The target is an aminoglycoside phosphotransferase domain-containing protein from unclassified Caudoviricetes.

Target sequence: MNLLNKALVKMFMLAGCRSRICGRDRQVFILKKCVVKIPVMSNGWFEFVRGYYSNLKEMDSIRGYEGNFPEHLPEILGSYLFGLVVVYKKYREIMDGKDDNETGDFAEYTRFLGKLDDIRRNEKNSEKYIWTQDTKIFNFGWDKYGRVVVIDLGTPY

Starting minibinder sequence: SLIMIELNILFSIFLAVAKEDDEKLYKVLKKYFKRIKKEVKRKGLSSDDDSDFLRDGFKDFARKIVEKGNPSLDDLKERLNDLIDKIKRR

All structures and outcomes here come from computational prediction, not from measurement.

## Design 1: K59Y, R63L, V66D

Q: Binder K59, R63 and V66 all rest on target Y53. K59 also forms a salt bridge with target D60, and V66 meets target R50 and Y157. Are K59Y, R63L and V66D together predicted to enhance binding?

A: No, predicted binding falls sharply, so the starting sequence remains the reference, the best design so far. The variant cannot be placed reliably. Losing the salt bridge and putting a charge against aromatic rings could both contribute.

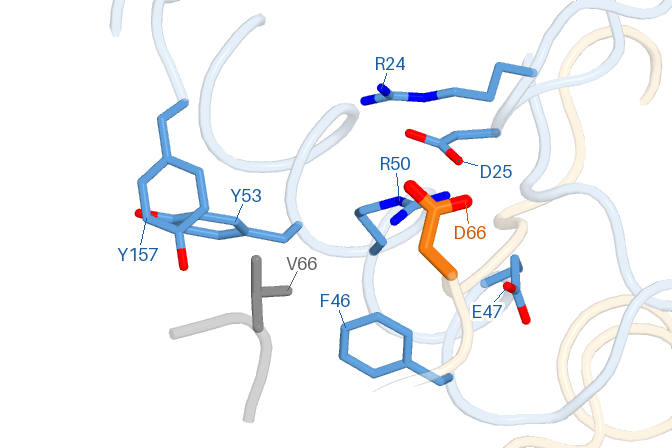
V66D is overlaid on the earlier pose near target R50, Y53 and Y157, with the old side chain gray, the new one orange and target residues blue. Each close-up shows one of several predicted models, with close polar atoms joined by dashes; the discussion ignores those that don't recur across predictions.

## Design 2: E67V

Q: Binder E67, in helix 3, has no lasting contact with the target. Is E67V a predicted improvement over the reference?

A: No, it is a large step backward, and the binder's position becomes uncertain. The contacts do not explain why.

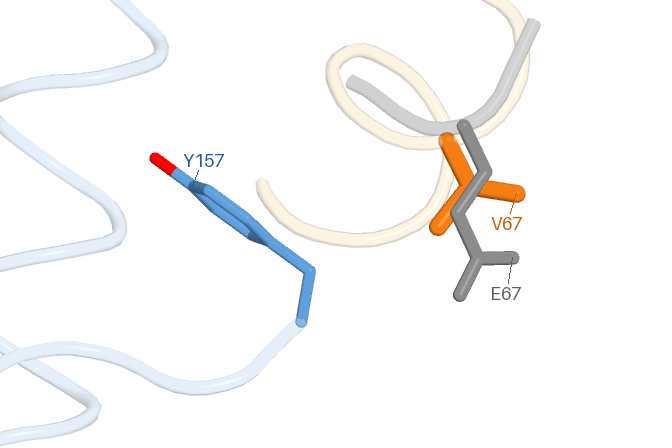
E67V is shown with target Y157.

## Design 3: G57A

Q: Binder G57, also in helix 3, makes no consistent target contact. Would you expect G57A to bind less or more avidly than the reference?

A: More avidly, in the prediction, and this becomes the reference. A57 also stays clear of the target. Binder K37 gains a hydrogen bond to the backbone of target M11, while binder Y32 and E39 leave target Y80. Alanine favors helices more than glycine does, so it may steady helix 3.

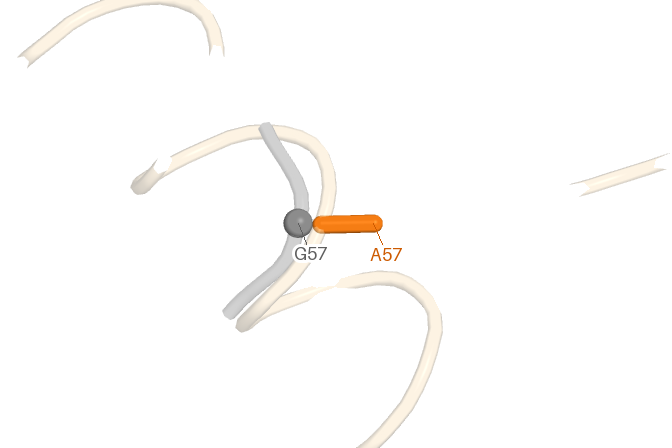
G57A is shown with no target residue close enough to draw.

## Design 4: K59P

Q: Binder K59 lies against target Y53 and pairs with target D60. Is K59P worth synthesizing if the goal is tighter binding?

A: No, it is predicted to bind far worse. P59 keeps neither contact, the pose shifts, and binder F58 loses target F82. Proline removes the positive charge and probably distorts helix 3 as well.

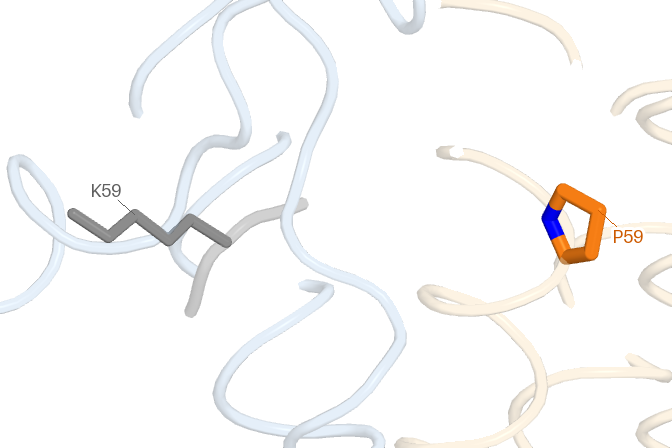
K59P is shown with the old binder overlaid on the new pose and no target residue near enough to draw.

## Design 5: L10A, F33D, A62K

Q: Binder L10 in helix 1 touches target F82 and L84, binder F33 in helix 2 touches target L8, F12, I38 and V85, and binder A62 in helix 3 touches target Y53. Which way do L10A, F33D and A62K shift predicted affinity?

A: Steeply downward, with no dependable pose. Shrinking one hydrophobic side chain and charging two other nonpolar contacts could each do harm, and their effects cannot be separated.

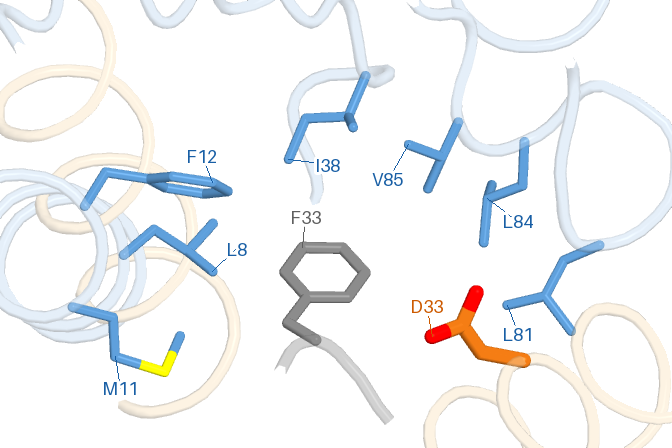
F33D is overlaid on the earlier pose among target L8, F12, I38 and V85.

## Design 6: F14H, V17I, D48A

Q: In helix 1, binder F14 contacts target F48 and Y52, and binder V17 contacts target M41, W45 and F48. Binder D48, in helix 3, grazes target S79. How would you rate F14H, V17I and D48A together?

A: Very harmful to predicted binding, and no clear pose emerges. The more polar histidine may suit that aromatic patch poorly, though it is not tested alone.

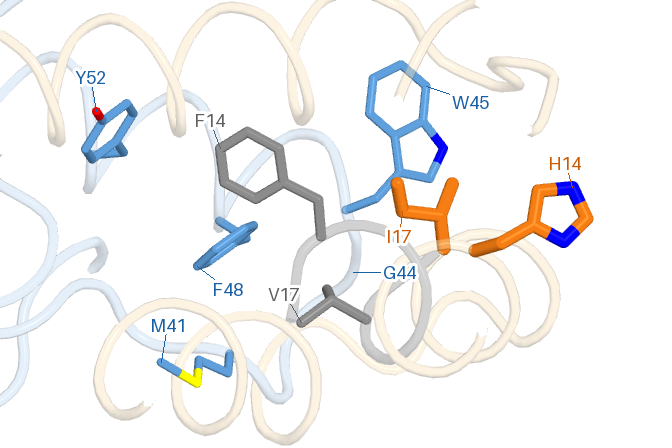
F14H and V17I are overlaid on the earlier pose beside target M41, W45, F48 and Y52.

## Design 7: R55Q, I65K, L76F

Q: In helix 3, binder R55 sits near the like charge of target R63, and binder I65 rests on target F46 and V49. Binder L76, in helix 4, meets target W45. Do R55Q, I65K and L76F enhance predicted binding?

A: No, they greatly reduce it, leaving the placement unresolved. A charged lysine on a hydrophobic patch is a plausible cause, but the other edits may share the blame.

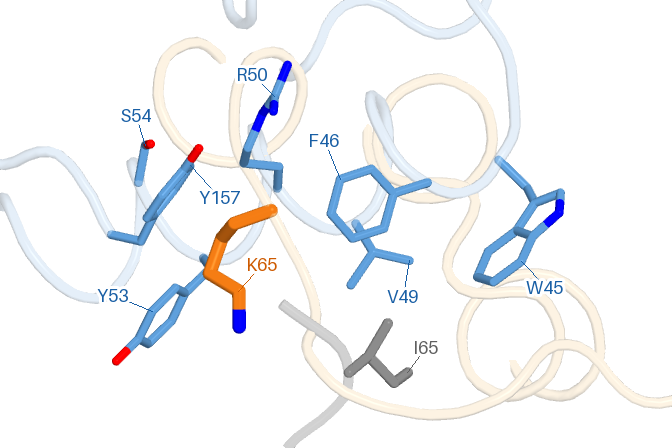
I65K is overlaid on the earlier pose near target W45, F46 and V49.

## Design 8: L7A, L29N, A62Q

Q: Binder L7, L29 and A62, in helices 1, 2 and 3, touch target F82, M41 and Y53, respectively. Do L7A, L29N and A62Q improve on the reference?

A: Yes, they are a predicted improvement, and all three carry forward. In a shifted pose, A7 only brushes target F82, and N29 hydrogen-bonds to target W45. Q62 lies against target V49, Y52 and Y53 and hydrogen-bonds to the Y53 backbone. Binder L10 trades target F82 for Y52. The two amides may help by adding polar anchors among aromatic rings, though no edit can be credited alone.

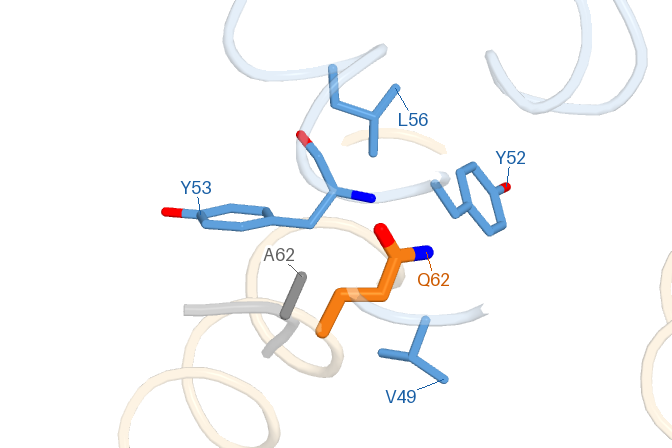
A62Q is shown with target V49, Y52, Y53 and L56.

## Design 9: F14L, R55E, F58L

Q: Binder F14 contacts target F48 and Y52. Binder R55 lies on target L56 and F82, near target R63, and binder F58 also meets F82. In which direction do F14L, R55E and F58L move predicted affinity?

A: Far downward. The binder repositions, L14 meets target W45 and F48, and neither E55 nor L58 holds a contact. Both hydrogen bonds to target W45, from binder D21 and N29, disappear. Lost packing probably outweighs any relief of charge repulsion.

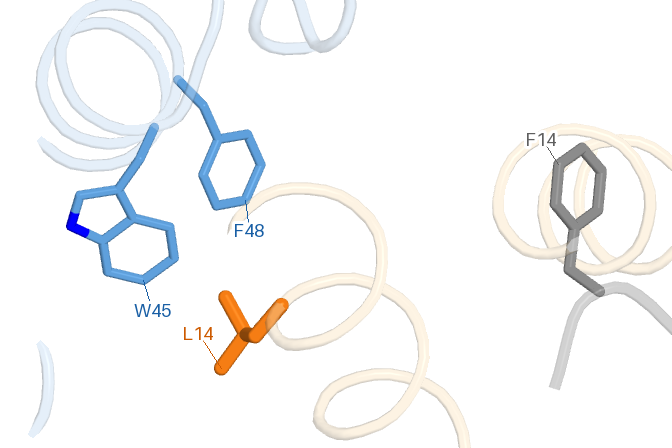
F14L is shown near target W45 and F48, with the old binder overlaid on the new pose.

## Design 10: S12Q, N29F, Q62L

Q: Binder S12, in helix 1, has no regular target partner, while binder N29 and Q62 hydrogen-bond to target W45 and Y53, respectively. Is a design with S12Q, N29F and Q62L worth making for tighter binding?

A: No, its modelled binding is much worse and its pose unreliable. Neither F29 nor L62 has a side chain that can make those hydrogen bonds, which may account for the loss.

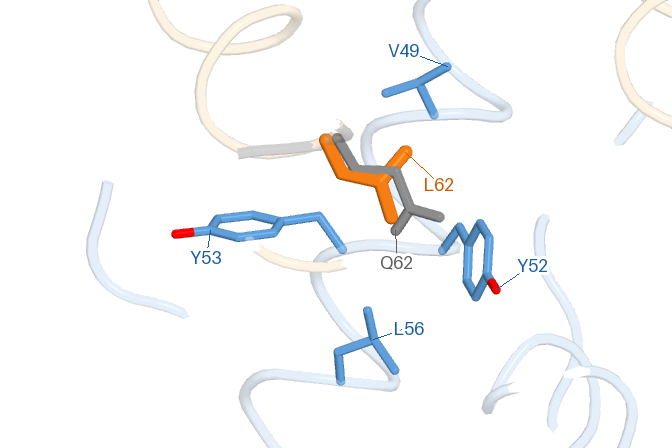
Q62L is shown with target V49, Y52, Y53 and L56.

## Design 11: G69F

Q: Binder G69, in the loop after helix 3, just grazes target F46. Which way does G69F shift predicted affinity?

A: Sharply downward, and the binder has no trustworthy placement. The glycine's faint contact offers no explanation for so large a drop.

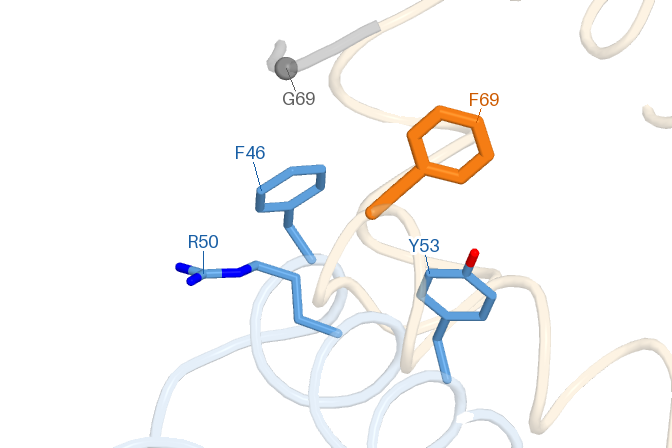
G69F is overlaid on the earlier pose near target F46, R50 and Y53.

## Design 12: S51R, R63A

Q: In helix 3, binder S51 brushes target F82, and binder R63 leans on target Y53. How would you rate S51R with R63A?

A: Beneficial, according to the prediction, and both enter the reference. R51 now lies against target F82, and A63 retains target Y53. Binder K59 gains target K57, and binder F61 gains target W45. Arginine's length may help at 51 while a methyl group suffices at 63, but either edit could drive the gain.

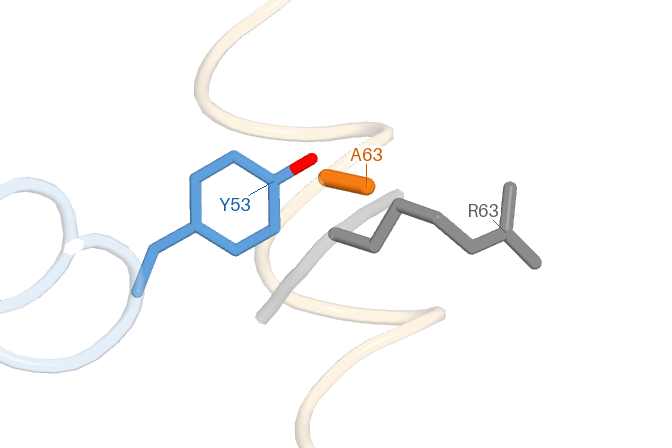
R63A is shown with target Y53.

## Design 13: I13Q, K59E

Q: Binder I13, in helix 1, sits among target M41, F48 and L84. Binder K59 touches target Y53, L56 and K57 and pairs with D60. Are I13Q and K59E expected to enhance binding?

A: No, predicted binding is greatly reduced. The pose moves, and both positions lose their contacts. Glutamate probably repels target D60, and glutamine may be too polar for the hydrophobic patch.

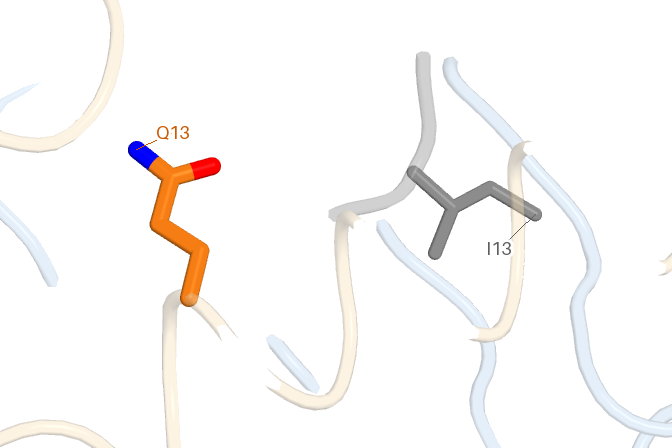
I13Q is shown with the old binder overlaid on the new pose and no target residue within drawing range.

## Design 14: A63L

Q: Binder A63 rests on target Y53. Is A63L an improvement over the reference?

A: No, it is predicted to be on par, so A63 stays. L63 still touches target Y53, binder L10 regains target F82, and binder F61 loses target W45. Extra bulk seems to add little here. This tolerance also suggests that R63L is not the main problem in design 1.

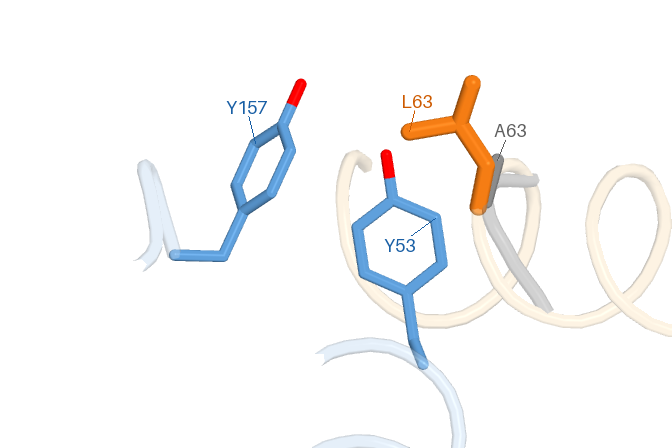
A63L is shown with target Y53 and Y157.

## Design 15: I13T, V17I, Q62A

Q: Binder I13 and V17 share target M41 and F48, and also meet target L84 and W45, respectively. Binder Q62 spans target V49, Y52 and Y53. With I13T, V17I and Q62A, should the design bind less or more avidly?

A: About equally avidly, as modelled, and the reference stands. T13 adds target L4 and I17 adds target G44, while A62 keeps only target Y53, without the hydrogen bond. Gains along helix 1 may offset that loss, or the bond may matter little. V17I now looks a less likely culprit in design 6.

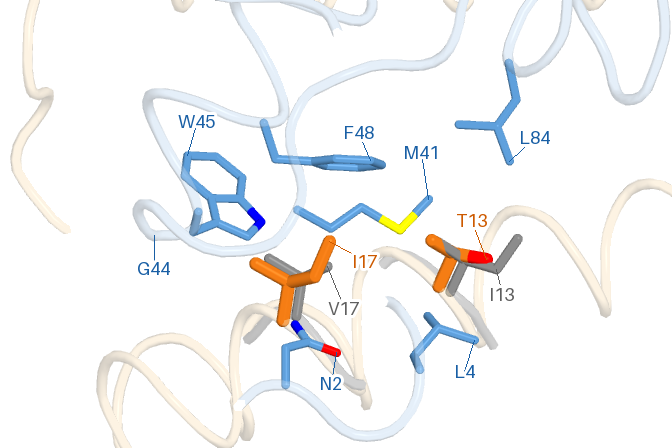
V17I and I13T are shown with target L4, M41, G44, W45, F48 and L84.

## Design 16: A16V

Q: Binder A16, in helix 1, scarcely reaches target L4. Is A16V worth synthesizing for tighter binding?

A: No, computed binding is far weaker. V16 picks up target M13, but binder N29 loses its hydrogen bond to target W45, binder F61 leaves W45, and binder K59 leaves target K57. The branched valine may disturb how helix 1 sits.

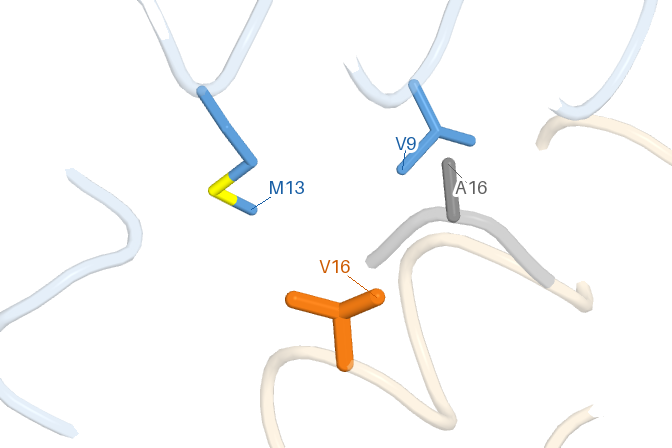
A16V is shown near target V9 and M13, with the old binder overlaid on the new pose.

## Design 17: I13M, G69W

Q: Binder I13 contacts target M41, F48 and L84, and binder G69 skims target F46. In which direction do I13M and G69W shift predicted affinity?

A: Neither; it is about unchanged, and the edits are not kept. M13 exchanges target F48 for L4, and W69 still only skims target F46. Methionine plausibly preserves the hydrophobic fit. Since tryptophan is tolerated here, bulk alone cannot explain the G69F result.

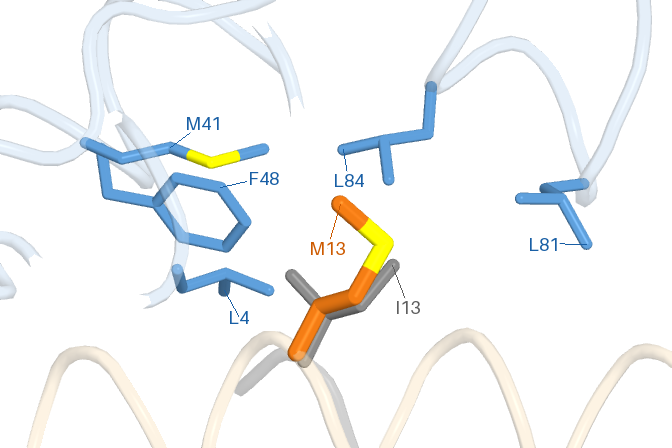
I13M is shown with target L4, M41, F48, L81 and L84.

## What this target wants

Design 12 is the best overall. It carries L7A, L29N, S51R, G57A, A62Q and R63A, and is predicted to bind far better than the start, with a confidently modelled interface.

Final sequence: SLIMIEANILFSIFLAVAKEDDEKLYKVNKKYFKRIKKEVKRKGLSSDDDRDFLRDAFKDFQAKIVEKGNPSLDDLKERLNDLIDKIKRR

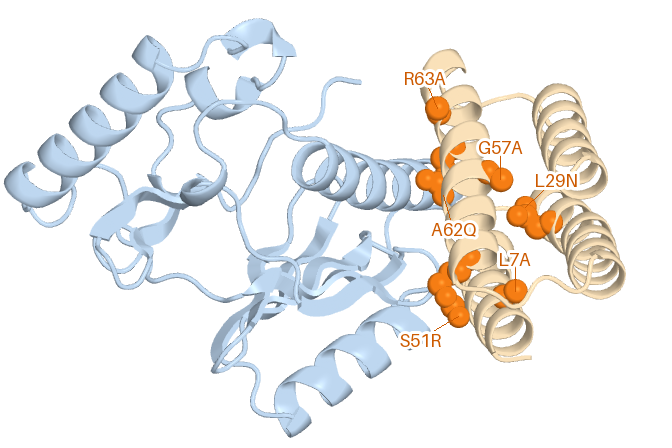
The whole final complex shows the target in pale blue and the binder in pale orange, with side chains that differ from the start as orange spheres.

The predictions favor a largely hydrophobic face on binder helix 1, where L10, I13, F14 and V17 cover target M41, W45, F48, Y52 and L84. Alongside other edits, position 13 accepts threonine or methionine, and 17 accepts isoleucine. Both designs that replace F14 fare badly, although neither isolates it.

On helix 3, they favor R51, R55 and F58 against target F82, lysine at 59 opposite target D60, and nonpolar I65 and V66 over target F46, V49 and Y53. Position 63 takes alanine or leucine. Alanine at 57 is the only gain traced to a single edit, probably through helix stability. Binder N29 and Q62 supply hydrogen bonds to target W45 and Y53, though Q62 is dispensable in one combination.

The predictions argue against proline at binder position 59, valine at 16 or 67, and phenylalanine at 69, so even positions with little target contact need care. Less directly, the combined edits argue against reversing the charge at 59 or placing charges at 62, 65 and 66.